# Changes to a minibinder against a CAP domain-containing protein

The target is a CAP domain-containing protein from unclassified Myxococcales.

Target sequence: MAYWQLEEQMVPLVNERRAQGANCGSKGSFGPAPPLTVHPALRCAARKHSKDMADNNFFDHTNLMGESPGDRIDQTGYNWSTYGENIAAGNATAAATLNQWMGSDGHCANIMNPSFEHIGVGYHPGGQWGHLWTQVFGAGG

Starting binder: VAIFASAVNGPNDDPGLEEMLKLLGLTLADVSPEERARLRAEFRALMRRGPAAWAEYQRRVRRRR

Here is the predicted structure of the unmutated complex.
């Protein structure tokens, strides 16, 4: 399956979970949230980061140049009022990666956050971490 | 298969430090700014070495706790 197809599969899975609501443990319970819309700027930031992690063999929200998720989003021109980022490594499918995130309070809270309006997803295989996923959320832009 | 995930919510979040503190059973109040910097650097080094190194570090820390 092509990388863009894996990325595209993630979005409806996320929106299904948002429509159901979720209990994010220590981060609280969230009711149903509106669906997120793919934003090309956030997708660009997410793809770039997943490729960077795979090609340069690291797993971190801060890249090897010291850039944060907010720095990467700024570089696209997306004017966030708030943002979030989930990263994951090791699972090769969208469904498994989403299940991994939903099982973690902090990741669950990002996915369920009703303030976010937009999403971008990036997938890239490589490095010792194997399968790198980046999920960027934003509002405002 | 070694799997791992990390999350950031907003510009003031510090997930590498948070992960290290969680593993060590510490809070932010337990560590000085200098110790925070050391933990961030150690986390970054582990993440550059790969999932086997991270898993071994976790096992070693858990045996000591």
């Amino acid at each position: 399956m092509a990388y863009w197809q894996l990325e595209e599969q993630m979005v409806p899975l996320v929106n299904e979970r948002r429509a159901q609501g979720a209990n994010c443990g220590s981060k609280g319970s969230f009711g149903p949230a509106p669906p997120l819309t793919v934003h090309p700027a956030l997708r660009c930031a997410a793809r770039k980061h997943s490729k960077d992690m795979a090609d340069n063999n690291f797993f971190d929200h801060t890249n090897l140049m010291g850039e944060s998720p907010g720095d990467r989003i700024d570089q696209t021109g997306y004017n966030w009022s708030t943002y979030g980022e989930n990263i994951a490594a090791g699972n090769a499918t969208a469904a498994a990666t989403l299940n991994q995130w939903m099982g973690s309070d902090g990741h669950c809270a990002n996915i369920m956050n009703p303030s976010f309006e937009h999403i971008g997803v990036g997938y890239h295989p490589g490095g010792q971490w194997g399968h790198l996923w980046t999920q960027v959320f934003g509002a405002g832009g | 298969v070694a799997i791992f995930a990390s999350a950031v919510n907003g510009p003031n979040d510090d997930p590498g430090l948070e992960e290290m503190l969680k593993l060590l059973g510490l809070t932010l109040a337990d560590v000085s700014p200098e110790e925070r910097a050391r933990l961030r650097a150690e986390f970054r080094a582990l993440m550059r070495r790969g999932p086997a190194a991270w898993a071994e570090y976790q096992r070693r820390v858990r045996r000591r706790r």

All structures and all changes in binding here are predictions, not measurements.

## Arginine in place of Ala7, histidine in place of Arg44

This mutant is a predicted loss, with no reliable placement on the target. In the starting binder, Ala7 lies in the strand against target His107, and Arg44, in the second helix, forms a salt bridge with target Asp60. Arginine may crowd the first site, and histidine may fall short at the second.

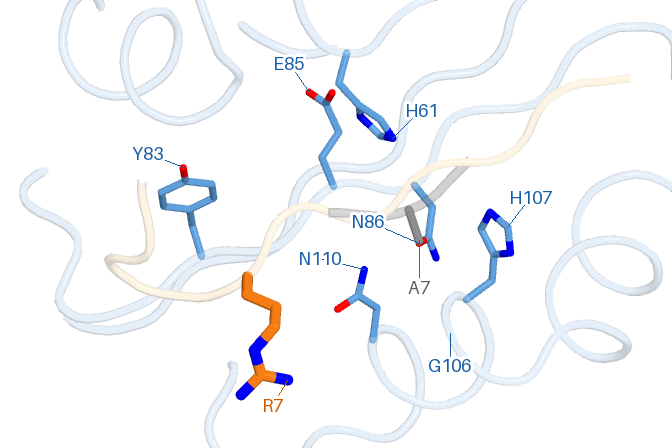
Arginine in place of Ala7, overlaid on the earlier pose near target His61 and His107 (old side chain gray, new orange, target blue). Each close-up shows one of several predicted models, with close polar atoms joined by dashes; the text follows the consensus of the predictions, so the two can differ.

## Leucine in place of Arg49

Predicted binding is essentially unchanged. Arg49, in the second helix, only grazes target Gln128. Leucine hydrogen-bonds to that residue through its backbone, while binder Ser6 stops packing against target His61. The starting design stays.

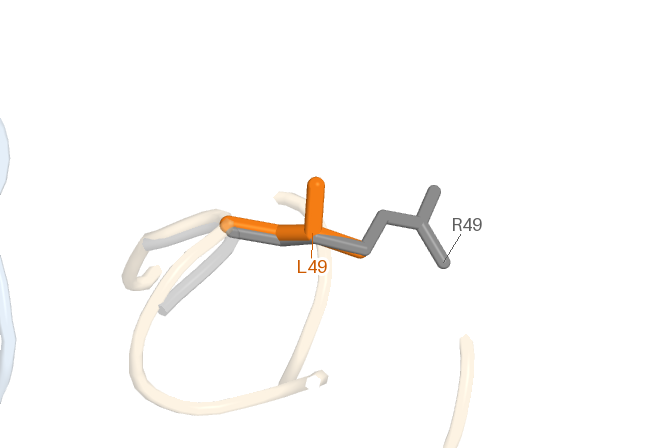
Leucine in place of Arg49, with no target residue close enough to draw.

## Tyrosine in place of Phe4, isoleucine in place of Arg44

The mutant is expected to be a weaker binder, and its pose is uncertain. Phe4, in the strand, rests against target Phe59, where an added hydroxyl may lack a partner. Isoleucine cannot form Arg44's salt bridge.

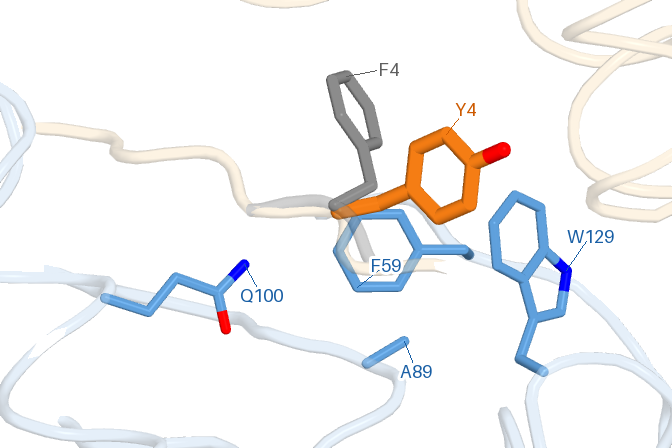
Tyrosine in place of Phe4, near target Phe59 and Trp129.

## Aspartate in place of Ala5, serine in place of Arg48

A large predicted loss follows, with no dependable pose. Ala5 sits against target Ala88 and His107, where burying a charge could be costly. Serine is probably too short to reach target Leu64, as Arg48 does from the second helix.

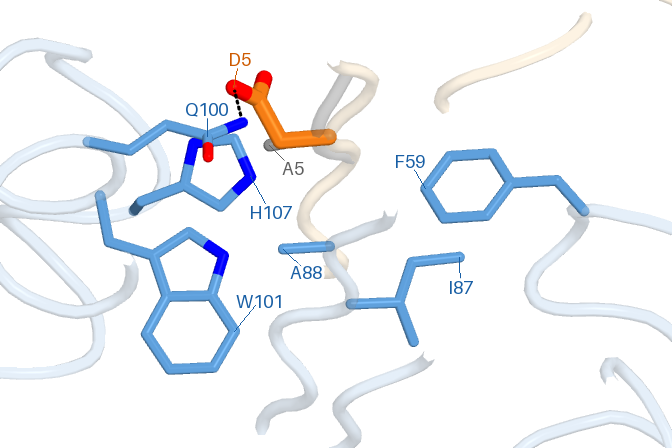
Aspartate in place of Ala5, near target Ala88 and His107.

## Tyrosine in place of Phe4, phenylalanine in place of Arg48

This pair comes out behind in the prediction and has no settled pose. Both mutants carrying Tyr4 lose, which casts suspicion on its hydroxyl, though neither isolates it. A rigid ring might also fit against target Leu64 less well than flexible Arg48.

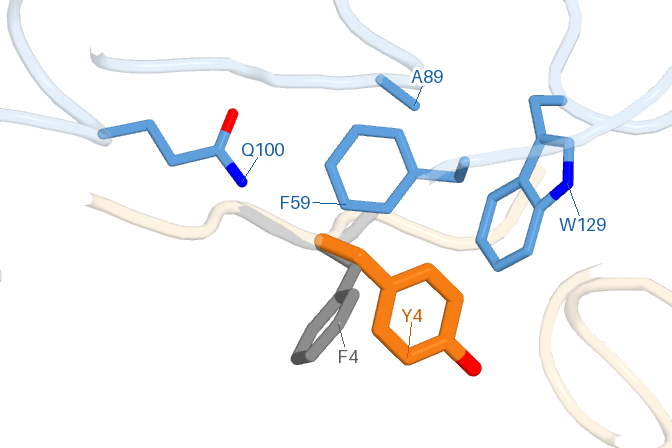
Tyrosine in place of Phe4, beside target Phe59 and Ala89.

## Proline in place of Val8, valine in place of Arg44

By the model, the mutant is less likely to bind, and its placement is unclear. Val8 pairs its backbone with target Glu85. Proline lacks an amide hydrogen and may disrupt that pairing, while valine gives up Arg44's bonds to target Asp60 and Thr62.

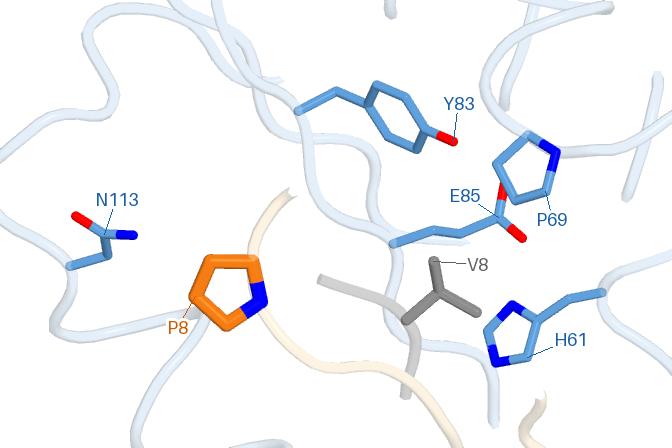
Proline in place of Val8, overlaid on the earlier pose near target His61 and Glu85.

## Glutamate in place of Ala55

The prediction is about level. Neither residue at this third-helix position makes lasting contact with the target. Binder Arg44 gains a hydrogen bond to the backbone of target Asn63, and binder Ile3 loses contact with target Gln100. The change is not kept.

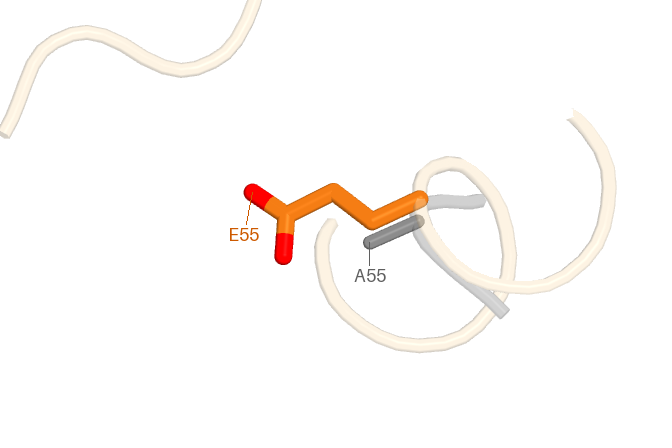
Glutamate in place of Ala55, with no target residue close enough to draw.

## Glutamine in place of Ile3, tryptophan in place of Pro51

Predicted binding is sharply reduced, leaving no trustworthy pose. Ile3, just before the strand, lies against target Gly90 and Gln100. Pro51, in the third helix, meets target Gln128 and Trp129. Added polarity at the first site or bulk at the second could be responsible.

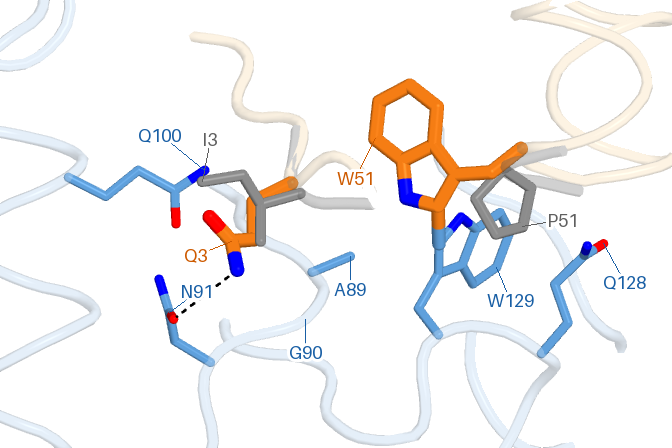
Glutamine in place of Ile3 and tryptophan in place of Pro51, with target Gly90, Gln100, Gln128 and Trp129.

## Lysine in place of Arg44, phenylalanine in place of Pro51

The result is a predicted loss, without a well-defined pose. Lysine keeps the charge that faces target Asp60 but offers fewer hydrogen bonds. Phenylalanine, like tryptophan, may be too large for Pro51's spot against target Trp129.

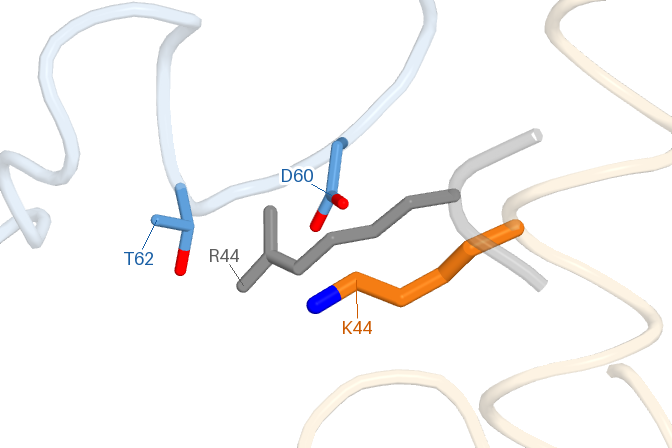
Lysine in place of Arg44, near target Asp60 and Thr62.

## Lysine in place of Ile3, valine in place of Asn9

This mutant is expected to bind more weakly, and the model cannot place it with confidence. Lysine brings charge to Ile3's packing site. Valine has no side-chain amide to hydrogen-bond with target Asn110, Asn9's partner at the end of the strand.

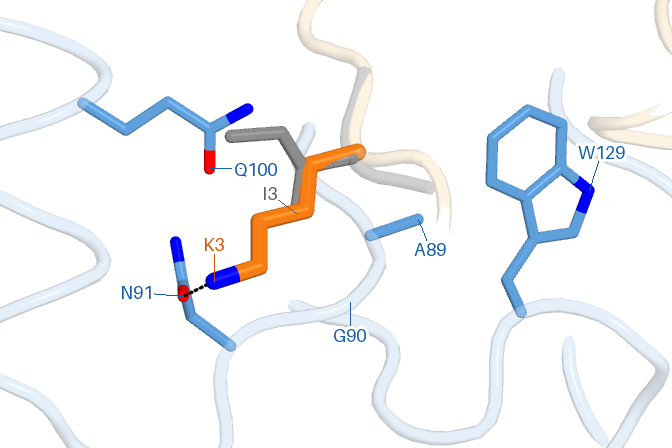
Lysine in place of Ile3, near target Gly90 and Gln100.

## Leucine in place of Ile3, glutamate in place of Arg49

Predicted binding is improved, and this mutant becomes the running best. Leucine stays nonpolar and keeps the contact with target Gly90, though not with Gln100. Glu49 hydrogen-bonds through its backbone to target Gln128, but Leu49 did so without benefit. Binder Asn9 now packs against target Gly106 and bonds to its backbone, which may help. Neither change can take sole credit.

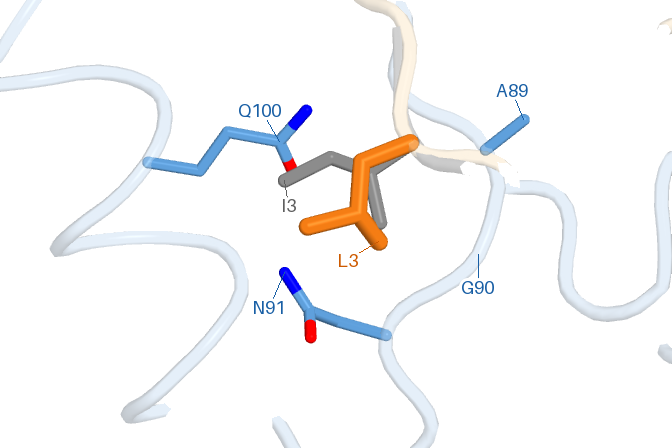
Leucine in place of Ile3, near target Gly90 and Asn91.

## Valine in place of Ala7, aspartate in place of Glu49

The mutant falls far behind the running best in the prediction. Valine keeps Ala7's backbone bonds to target His61 and His107 and reaches target Gly106, but binder Asn9 loses its hold on that glycine. Asp49 loses the bond to target Gln128. The branched valine may displace the strand's end, though the two effects cannot be separated.

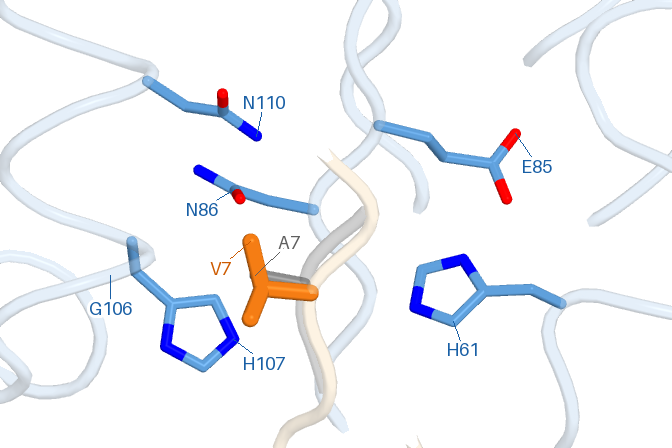
Valine in place of Ala7, near target Gly106 and His107.

## Phenylalanine in place of Ser6

This single change gives a large predicted gain and is carried forward. Serine, in mid-strand, hydrogen-bonds to target His61 through its side chain. Phenylalanine gives that up, keeps the backbone bonds, and packs against target Phe59 as well as Ile87. Binder Phe4 also gains contact with target Ala89. Covering this hydrophobic patch appears to outweigh both the lost hydroxyl and Arg44's salt bridge, which disappears too.

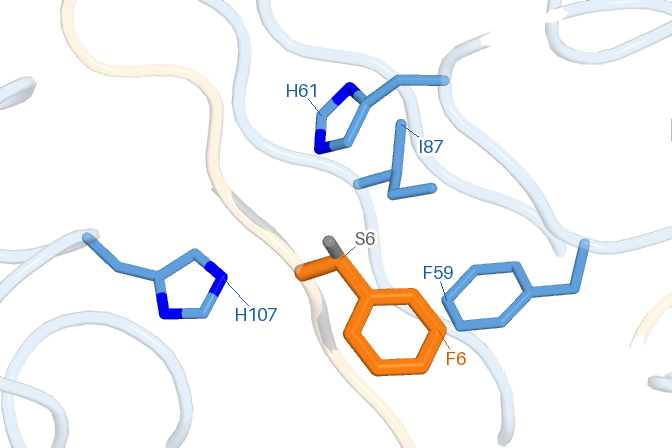
Phenylalanine in place of Ser6, among target Phe59, His61, Ile87 and His107.

## Methionine in place of Arg48

Predicted binding barely moves, so Arg48 stays. Both side chains lie against target Leu64, suggesting that a long, flexible chain matters more here than charge.

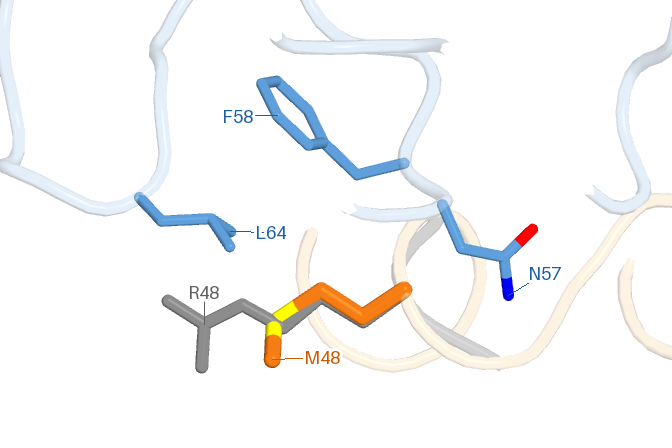
Methionine in place of Arg48, near target Asn57 and Leu64.

## Tryptophan in place of Phe4, glutamine in place of Arg48

By the model, this mutant is far less likely to bind, and no clear pose emerges. Phe4 now fits among target Phe59, Ala89 and Trp129, a space tryptophan may overfill. The shorter, polar glutamine may also cover target Leu64 poorly.

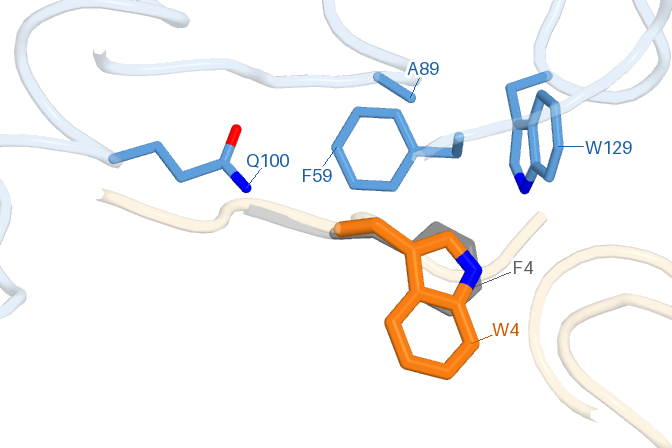
Tryptophan in place of Phe4, among target Phe59, Ala89 and Trp129.

## Tyrosine in place of Leu46

Predicted binding is reduced. Leu46, in the second helix, just brushes target Trp129, and tyrosine makes no lasting target contact. Some contacts appear elsewhere, but binder Ala7 loses its backbone bond to target His107, and binder Arg48 leaves target Leu64. The effect seems indirect, perhaps a shift in how the binder sits.

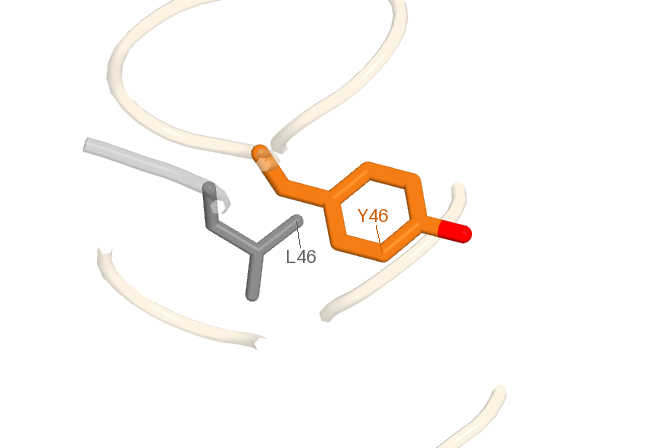
Tyrosine in place of Leu46, with the old binder overlaid on the new pose and no target residue close enough to draw.

## Tyrosine in place of Val8, arginine in place of Leu24

The mutant comes out ahead in the prediction, and both changes are kept. Tyrosine preserves valine's backbone bonds and its packing against target His61 and Pro69, then extends to target Tyr83 and Glu85. Position 24, in the first helix, has no stable target contact before or after. The ring's wider reach is the likelier cause, although it is not tested alone.

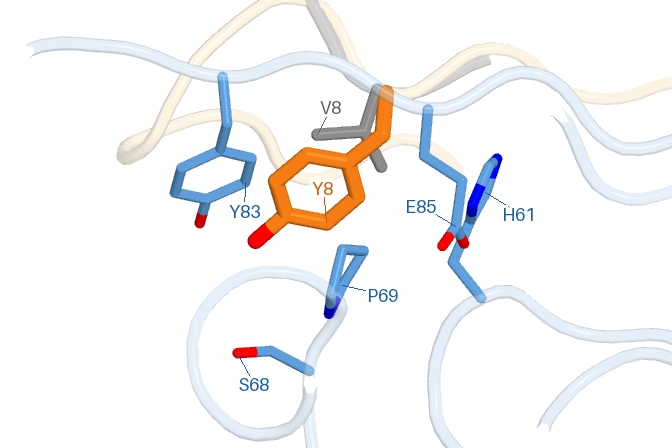
Tyrosine in place of Val8, near target His61, Pro69, Tyr83 and Glu85.

## Aspartate in place of Phe6, arginine in place of Asn9

The predicted loss is large, and the pose is unresolved. Aspartate puts a charge where Phe6 covers hydrophobic target Phe59 and Ile87. Arginine may be too long to reproduce Asn9's bonds to target Gly106 and Asn110.

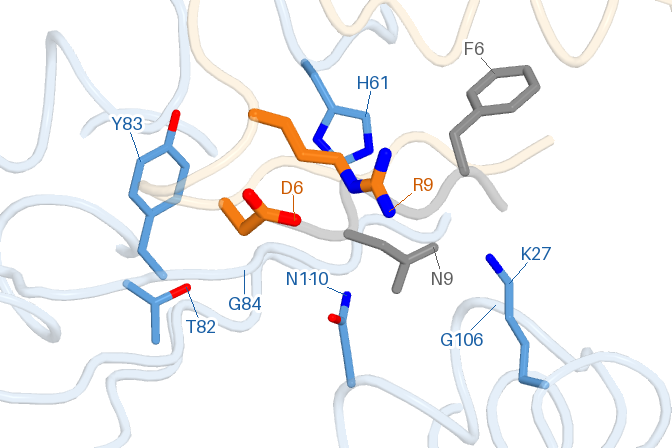
Aspartate in place of Phe6 and arginine in place of Asn9, overlaid on the earlier pose near target His61, Gly106 and Asn110.

## Serine in place of Phe6

This reversion is expected to be a much weaker binder. Serine regains its hydrogen bond to target His61 but does not reach target Phe59, and binder Phe4 loses contact with target Ala89. Tested alone in both directions, the ring is strongly favored.

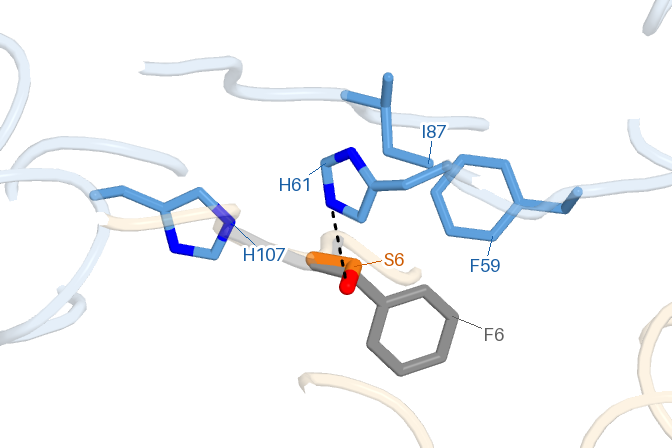
Serine in place of Phe6, among target Phe59, His61, Ile87 and His107.

## What the predictions favor

The best design overall carries Leu3, Phe6, Tyr8, Arg24 and Glu49. It is predicted to bind far better than the starting binder, with a confidently modelled interface.

Final binder: VALFAFAYNGPNDDPGLEEMLKLRGLTLADVSPEERARLRAEFRALMREGPAAWAEYQRRVRRRR

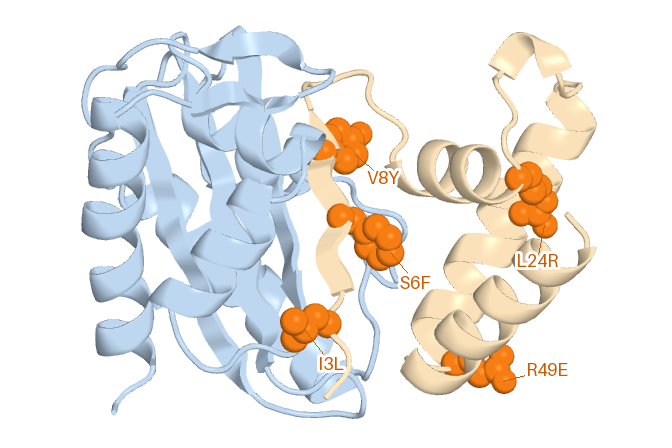
The final complex, with the target pale blue, the binder pale orange and the side chains that differ from the start as orange spheres.

The predictions favor a binder strand that pairs its backbone with target Ala89, Ile87, Glu85 and Tyr83. The clearest preference is for phenylalanine at binder position 6, over target Phe59 and Ile87. Evidence from paired changes also favors Phe4 and Tyr8 on either side, small alanines at 5 and 7 against target His107, nonpolar Leu3, and Asn9 bonding to target Gly106 and Asn110.

In the binder's helices, Met47 and compact Pro51 pack against target Trp129, and position 48 accepts arginine or methionine against target Leu64. Every mutant replacing Arg44 loses, but always alongside another change, and its salt bridge appears dispensable.

The predictions disfavor serine at binder position 6 and tyrosine at 46. Less certainly, they argue against charge at 3, 5 or 6, proline in the strand, and larger side chains at 4, 7 or 51.